The target is the flagellar protein FliT from Thioalkalivibrio sp.

Target sequence: MSTEAARGHLEEALVLVDEALAAAECGEWEQVSELDARCRDASRAVADALQGYDPRPLVNGFVRLRERHRRLLELAEEHRDELARASRESRRGRQGARAYEDNT

Starting nanobody, numbered sequentially along the chain: QVQLQESGGGLVQAGGSLRLSCAASGNISSIVLMGWYRQAPGKEREFVASILLEGIINYADSVKGRFTISRDNAKNTVYLQMNSLKPEDTAVYYCAVITVDNVLSESEFDYWGQGTQVTVSS

All structures and changes in binding described here are computed predictions, not measurements.

## Design 1: N58K

The starting nanobody is the current lead. Its N58, in CDR2, lies lightly against the target's A47, L50, Q51, Y53 and P55. With N58K, predicted binding is much weaker, and the complex cannot be modelled reliably. A long, charged lysine probably fits poorly so close to the target's surface.

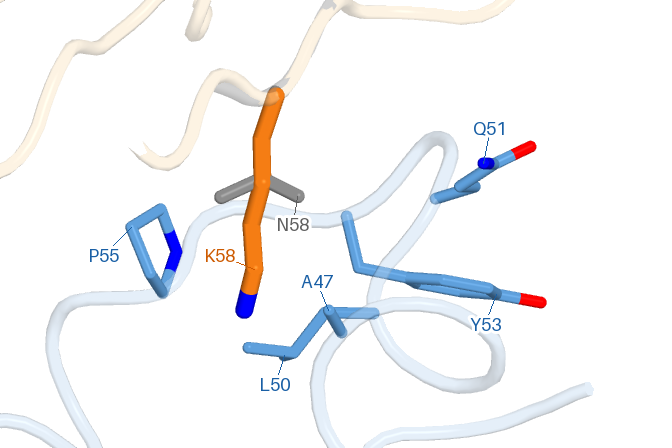
N58K is overlaid on the earlier pose near target A47, L50, Q51, Y53 and P55, with the old side chain gray, the new one orange and target residues blue. The close-ups each come from a single predicted structure, whose polar contacts are dashed; some don't hold up in repeat predictions, and the text doesn't count them.

## Design 2: S50I and L53F

Both swaps are in CDR2, where S50 rests on the target's P55 and L53 on its F62 and R66. The pair scores below the current lead. I50 keeps the proline contact and F53 also reaches target V63, but binder L33 leaves P55 and binder I56 leaves F62. Despite new hydrogen bonds from binder N58 to the target backbone, the extra bulk may unsettle neighboring side chains.

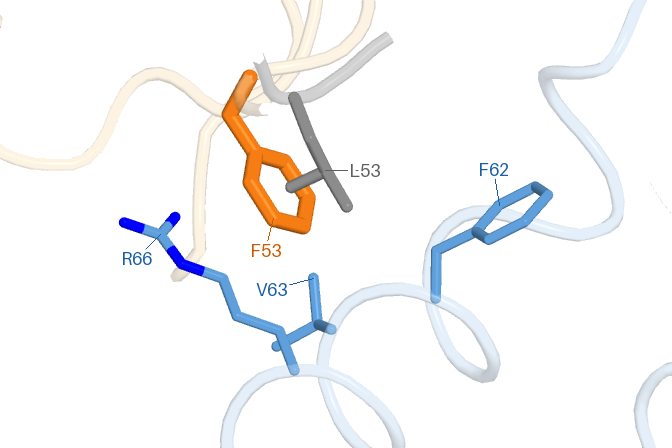
L53F is shown with target F62, V63 and R66.

## Design 3: I98D and V103G

In CDR3, I98 lies against the target's R56 and V59, and V103 against its N60 and V63. Together, I98D and V103G are predicted to be neutral, and are not kept. D98 only grazes V59, and G103 only grazes N60. Binder L33 shifts from target P55 to R56 and binder L104 meets N60, which may make up for the lost packing.

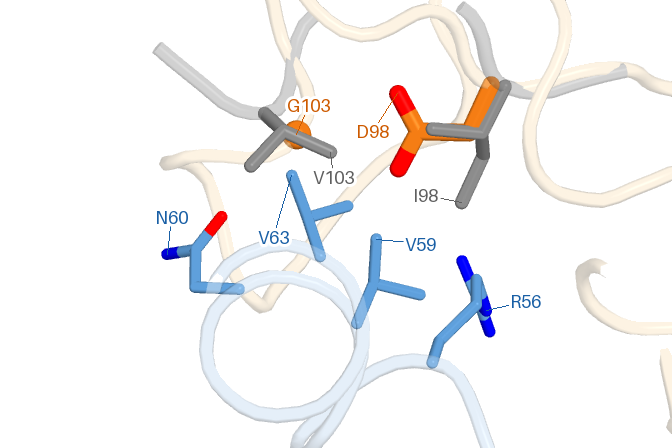
I98D and V103G are shown with target R56, V59, N60 and V63.

## Design 4: S50D

S50D puts a negative charge on the binder residue that touches target P55. The predicted effect is strongly negative, and no dependable binding arrangement emerges. A likely reason is that the carboxylate would lose its water against the proline ring, close to the like charge of target D54.

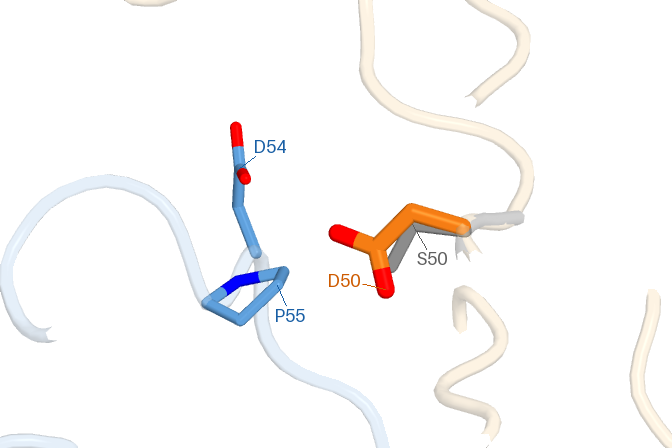
S50D is overlaid on the earlier pose beside target D54 and P55.

## Design 5: L52F and V103A

L52 in CDR2 contacts the target's V59 and F62, while V103 contacts its N60 and V63. Swapping in phenylalanine and alanine leaves predicted binding about the same, so the current lead stays. F52 adds target P55, A103 forms a backbone hydrogen bond to N60, and binder L104 reaches V63. Binder L53, however, loses F62 and R66, so gains and losses may cancel.

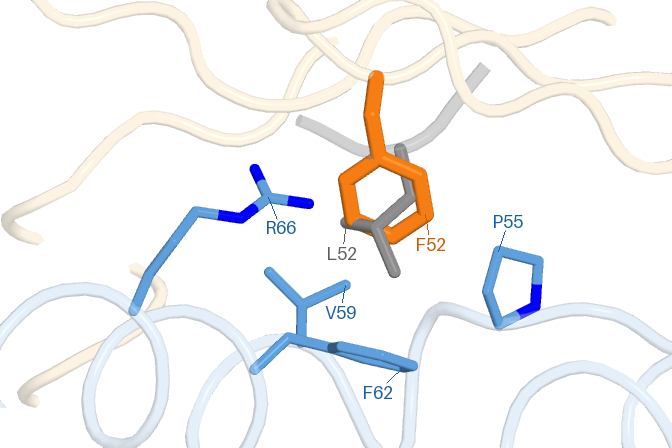
L52F is shown with target P55, V59, F62 and R66.

## Design 6: S50P and I56A

These CDR2 swaps replace the serine on target P55 and the isoleucine on target F62. The combination is predicted to be deleterious. P50 still meets P55, but binder L33 and F47 no longer do, and A56 makes no lasting contact. Either the rigid proline or the loss of hydrophobic cover over F62 could be responsible.

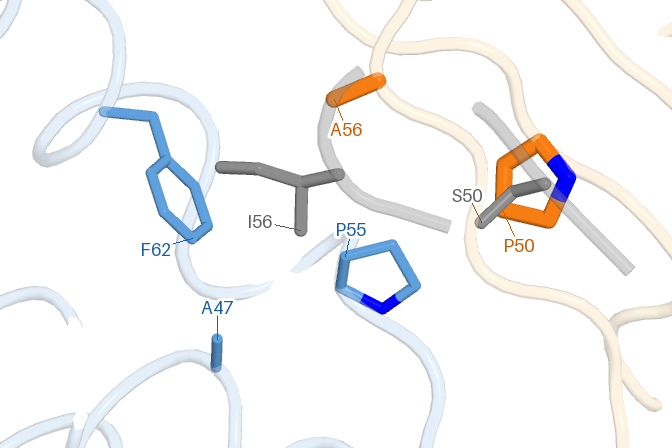
S50P and I56A are shown with target A47, P55 and F62.

## Design 7: L53T

L53T shortens the binder side chain that spans the target's F62 and R66. Predicted binding is weaker. Threonine loses F62 and only brushes R66. Since this swap comes alone, it suggests that the position needs enough nonpolar reach to cover the aromatic ring and the arginine's hydrocarbon stem.

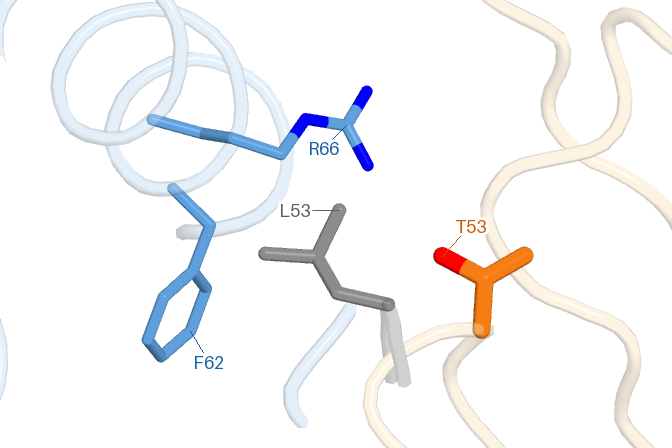
L53T is shown with target F62 and R66.

## Design 8: L33K and L53D

Two binder leucines become charged: L33 in CDR1, which touches target P55, and L53, which touches target F62 and R66. This design scores far below the current lead. Its placement on the target is too uncertain for contacts to be read. Aspartate might in principle pair with R66, but both swaps probably put charge where nonpolar packing is preferred.

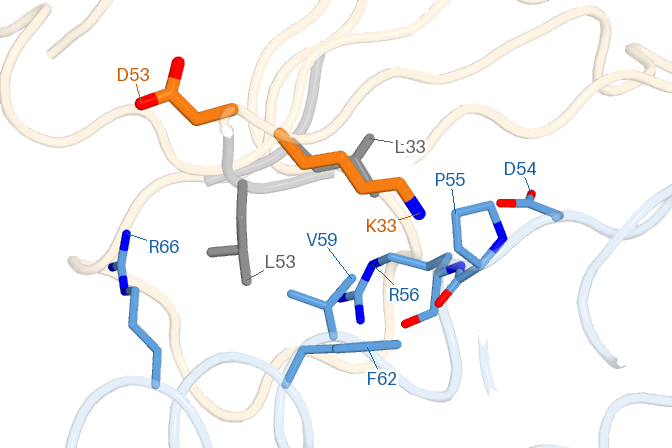
L33K and L53D are overlaid on the earlier pose with target D54, P55, R56, V59, F62 and R66.

## Design 9: V100L

V100 in CDR3 has no consistent contact with the target. V100L is predicted to be beneficial, and this design becomes the current lead. The longer leucine just reaches target V63, while binder L33 and framework W112 now lie against target R56. The direct contact is so light that the gain may come from better seating around the arginine.

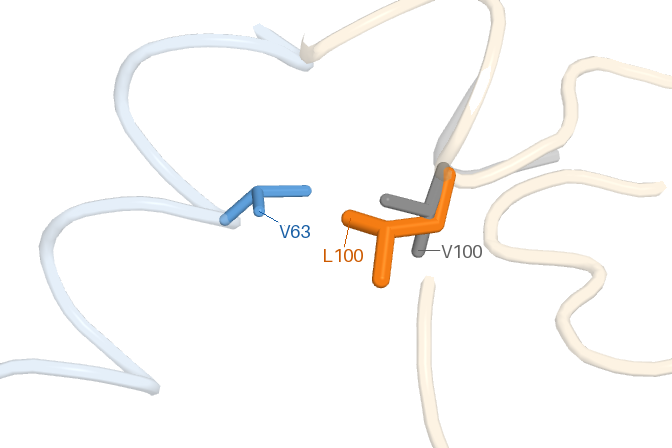
V100L is shown with target V63.

## Design 10: S107D

S107, also in CDR3, makes no persistent contact with FliT. With S107D the design scores level with the current lead, and the swap is dropped. The aspartate finds no stable partner either, so its charge probably stays in the solvent.

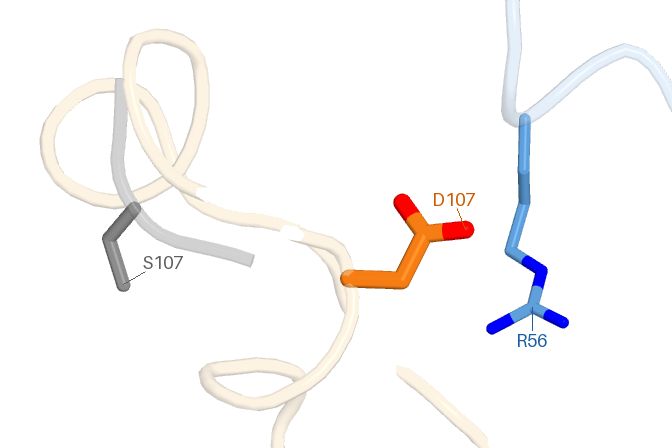
S107D is shown with target R56, the old binder overlaid on the new pose.

## Design 11: I98W

I98W places a large aromatic ring where the binder's isoleucine meets target R56 and V59. The predicted effect is negative. W98 keeps only V59, binder Y37 loses a hydrogen bond to R56, and binder W112 loses its contact with that arginine. Although binder L100 sits more firmly on target V63, the tryptophan seems to crowd the R56 site.

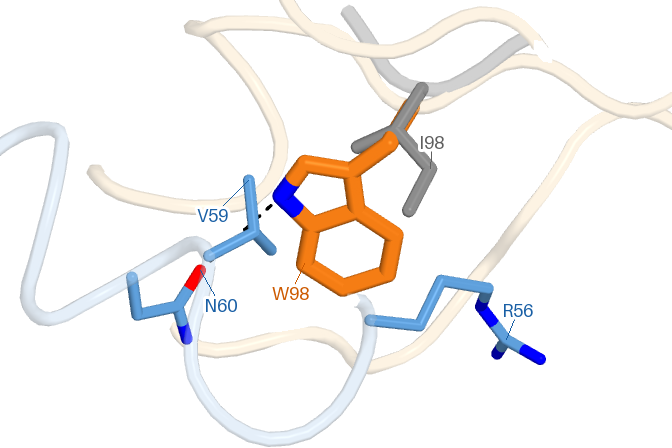
I98W is shown with target R56, V59 and N60.

## Design 12: V32F and S50N

V32 in CDR1 touches the target's V63, and S50 its P55. Enlarging them to phenylalanine and asparagine makes predicted binding much weaker. No trustworthy model of the complex results. Either side chain may be too large for its place, and this pair cannot tell us which.

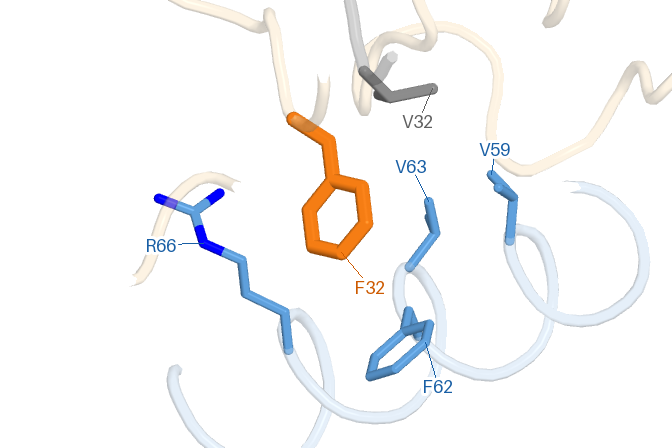
V32F is shown with target V59, F62, V63 and R66.

## Design 13: L33I and D110E

In the current lead, L33 contacts the target's R56 and V59, and D110 in CDR3 forms a salt bridge with R56. The conservative swaps L33I and D110E are together predicted to be strongly deleterious. E110 keeps the salt bridge, but I33 trades R56 for P55. Binder L53 and I56 both lose target F62, and binder V103 loses N60. Small changes of shape may shift the whole nanobody, at a cost that new contacts from its L52 and L100 do not repay.

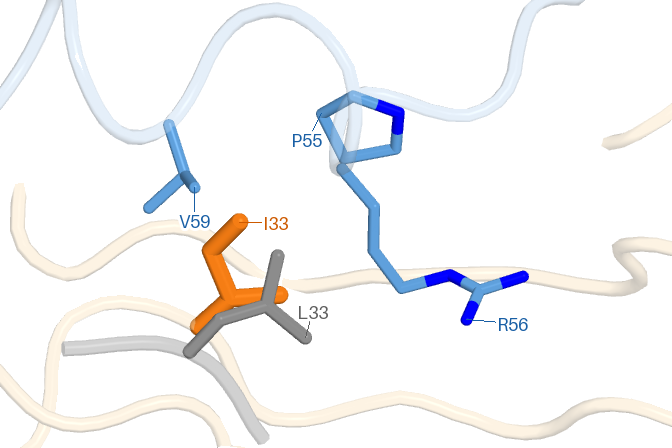
L33I is shown with target P55, R56 and V59.

## Design 14: L33F and S50T

L33F adds a ring at the binder position facing target R56 and V59, and S50T adds a methyl group at the one facing P55. The design scores above the current lead and replaces it. Both residues keep their partners, and binder N58 now touches P55 and hydrogen-bonds to the backbone of target L50. Binder F47 leaves P55, and hydrogen bonds from binder Y37 and Y59 to target R56 and G52, respectively, are lost. A snugger nonpolar fit plausibly outweighs these losses, though neither swap can be credited alone.

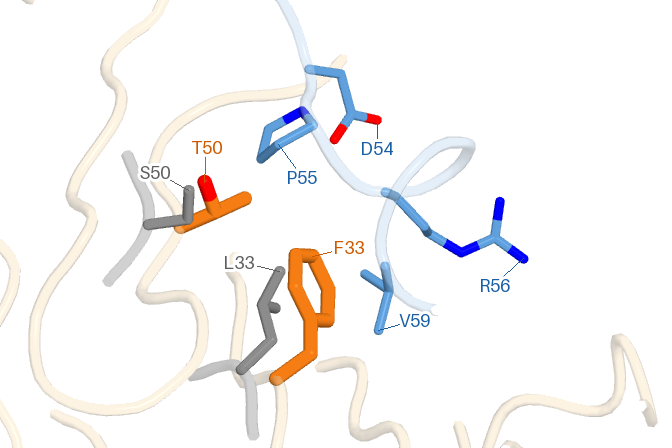
L33F and S50T are shown with target D54, P55, R56 and V59.

## Design 15: F33W and I98E

Binder F33 lies against the target's R56 and V59, and I98 against V59. With F33W and I98E, predicted binding is far weaker. The new residues keep these partners, and binder N58 loses its hydrogen bond while earlier contacts of binder F47 and Y59 return. This hardly explains so large a drop. An oversized ring or a charge buried against valine is possible, although aspartate at 98 is tolerated in design 3.

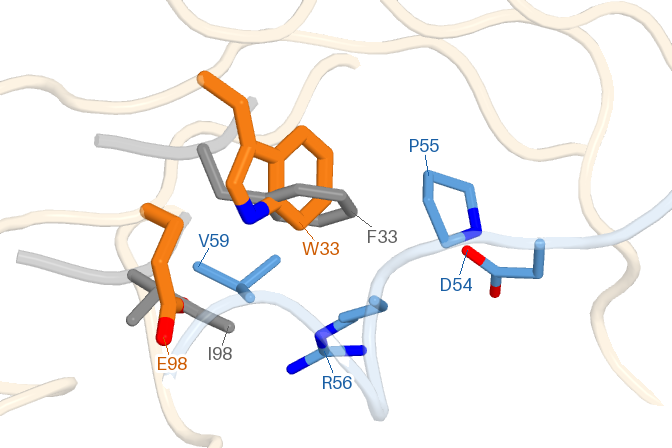
F33W and I98E are shown with target D54, P55, R56 and V59.

## Design 16: V103A and D110Q

V103A trims the binder side chain on target N60 and V63, and D110Q removes the charge paired with target R56. The predicted effect is positive, and both swaps enter the current lead. A103 makes a backbone hydrogen bond to N60, and binder L104 takes over at V63. Q110 both hydrogen-bonds to R56 and lies along it, and binder Y37 regains its own bond to the arginine. A well-fitted neutral partner can apparently stand in for the salt bridge, though the gain belongs to the pair.

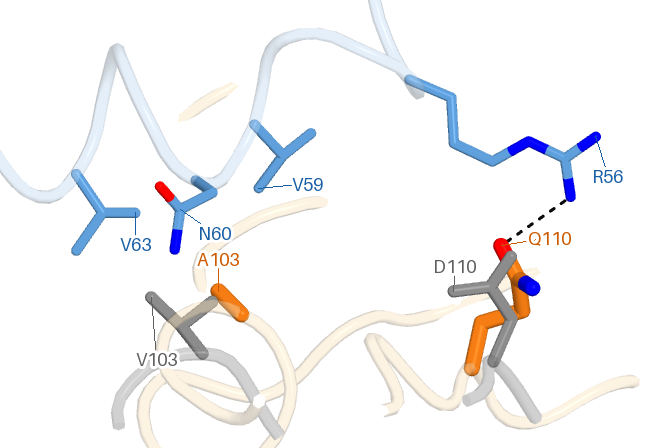
V103A and D110Q are shown with target R56, V59, N60 and V63.

## Design 17: L52T

L52T puts a small polar residue where the binder's leucine contacts target V59 and F62. It scores below the current lead. T52 has no stable contact, and binder L53 and I56 also lose F62, although binder A103 gains V63. A large hydrophobic residue at 52 seems to help hold this part of CDR2 against the helix.

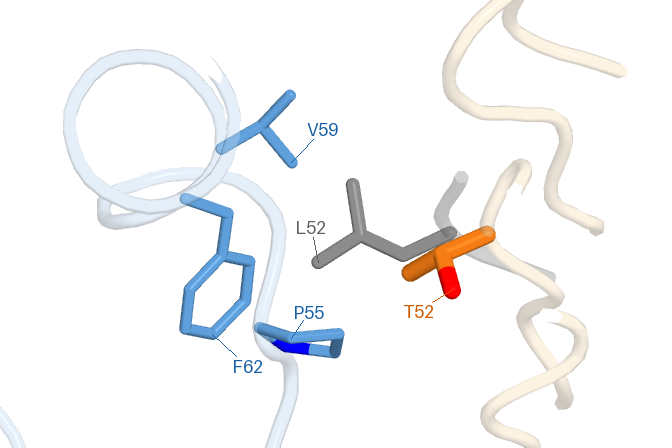
L52T is shown with target P55, V59 and F62.

## Design 18: L52I and I98L

Each swap changes only the branching of a binder side chain: L52 touches target V59 and F62, and I98 touches R56 and V59. The pair is predicted to be deleterious. I52 keeps its partners and adds P55, but L98 loses R56, as do binder Y37 and W112. The resemblance to design 11 points to position 98, without isolating it.

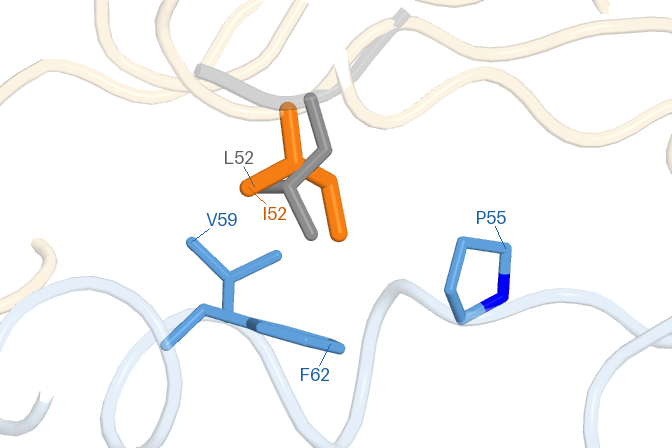
L52I is shown with target P55, V59 and F62.

## What this target wants

The best design is design 16, which carries L33F, S50T, V100L, V103A and D110Q. Its predicted binding is much stronger than that of the starting nanobody, and its interface is modelled with confidence.

Final sequence: QVQLQESGGGLVQAGGSLRLSCAASGNISSIVFMGWYRQAPGKEREFVATILLEGIINYADSVKGRFTISRDNAKNTVYLQMNSLKPEDTAVYYCAVITLDNALSESEFQYWGQGTQVTVSS

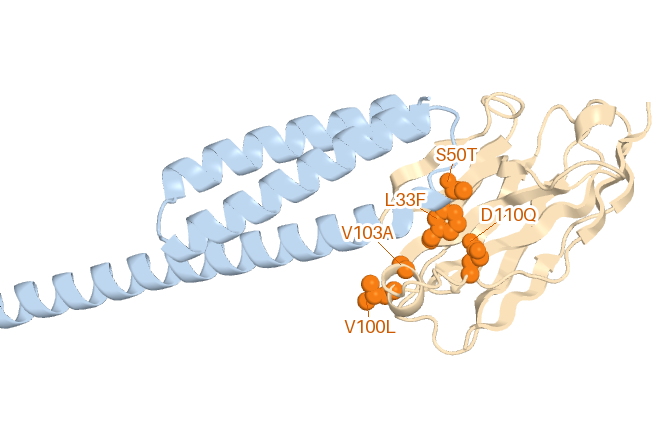
The whole final complex is shown with the target pale blue, the binder pale orange and the side chains that differ from the start as orange spheres.

The predictions favor hydrophobic cover for the FliT helix that bears V59, F62 and V63. Binder L52, L53 and I56 gather around F62, while V32 and L104 meet V63, with leucine preferred to valine at nearby position 100. A small residue suffices at binder 103, whose backbone bonds to target N60. At the edge, binder E54 forms a salt bridge with target R66.

Around target R56, the favored arrangement combines packing from binder F33, I98 and W112 with hydrogen bonds from Y37 and Q110. On the preceding target loop, compact, uncharged residues are favored: binder T50 and N58 sit at P55, with framework F47 and Y37 alongside at D54.

The predictions argue against aspartate at binder 50, lysine at 58, a short polar residue at 52 or 53, and tryptophan at 98. Charge at 33 and bulk at 32 are also suspect, though each appears only in a pair. Even a conservative swap is best avoided if it pulls neighboring residues away from the target's R56 or F62.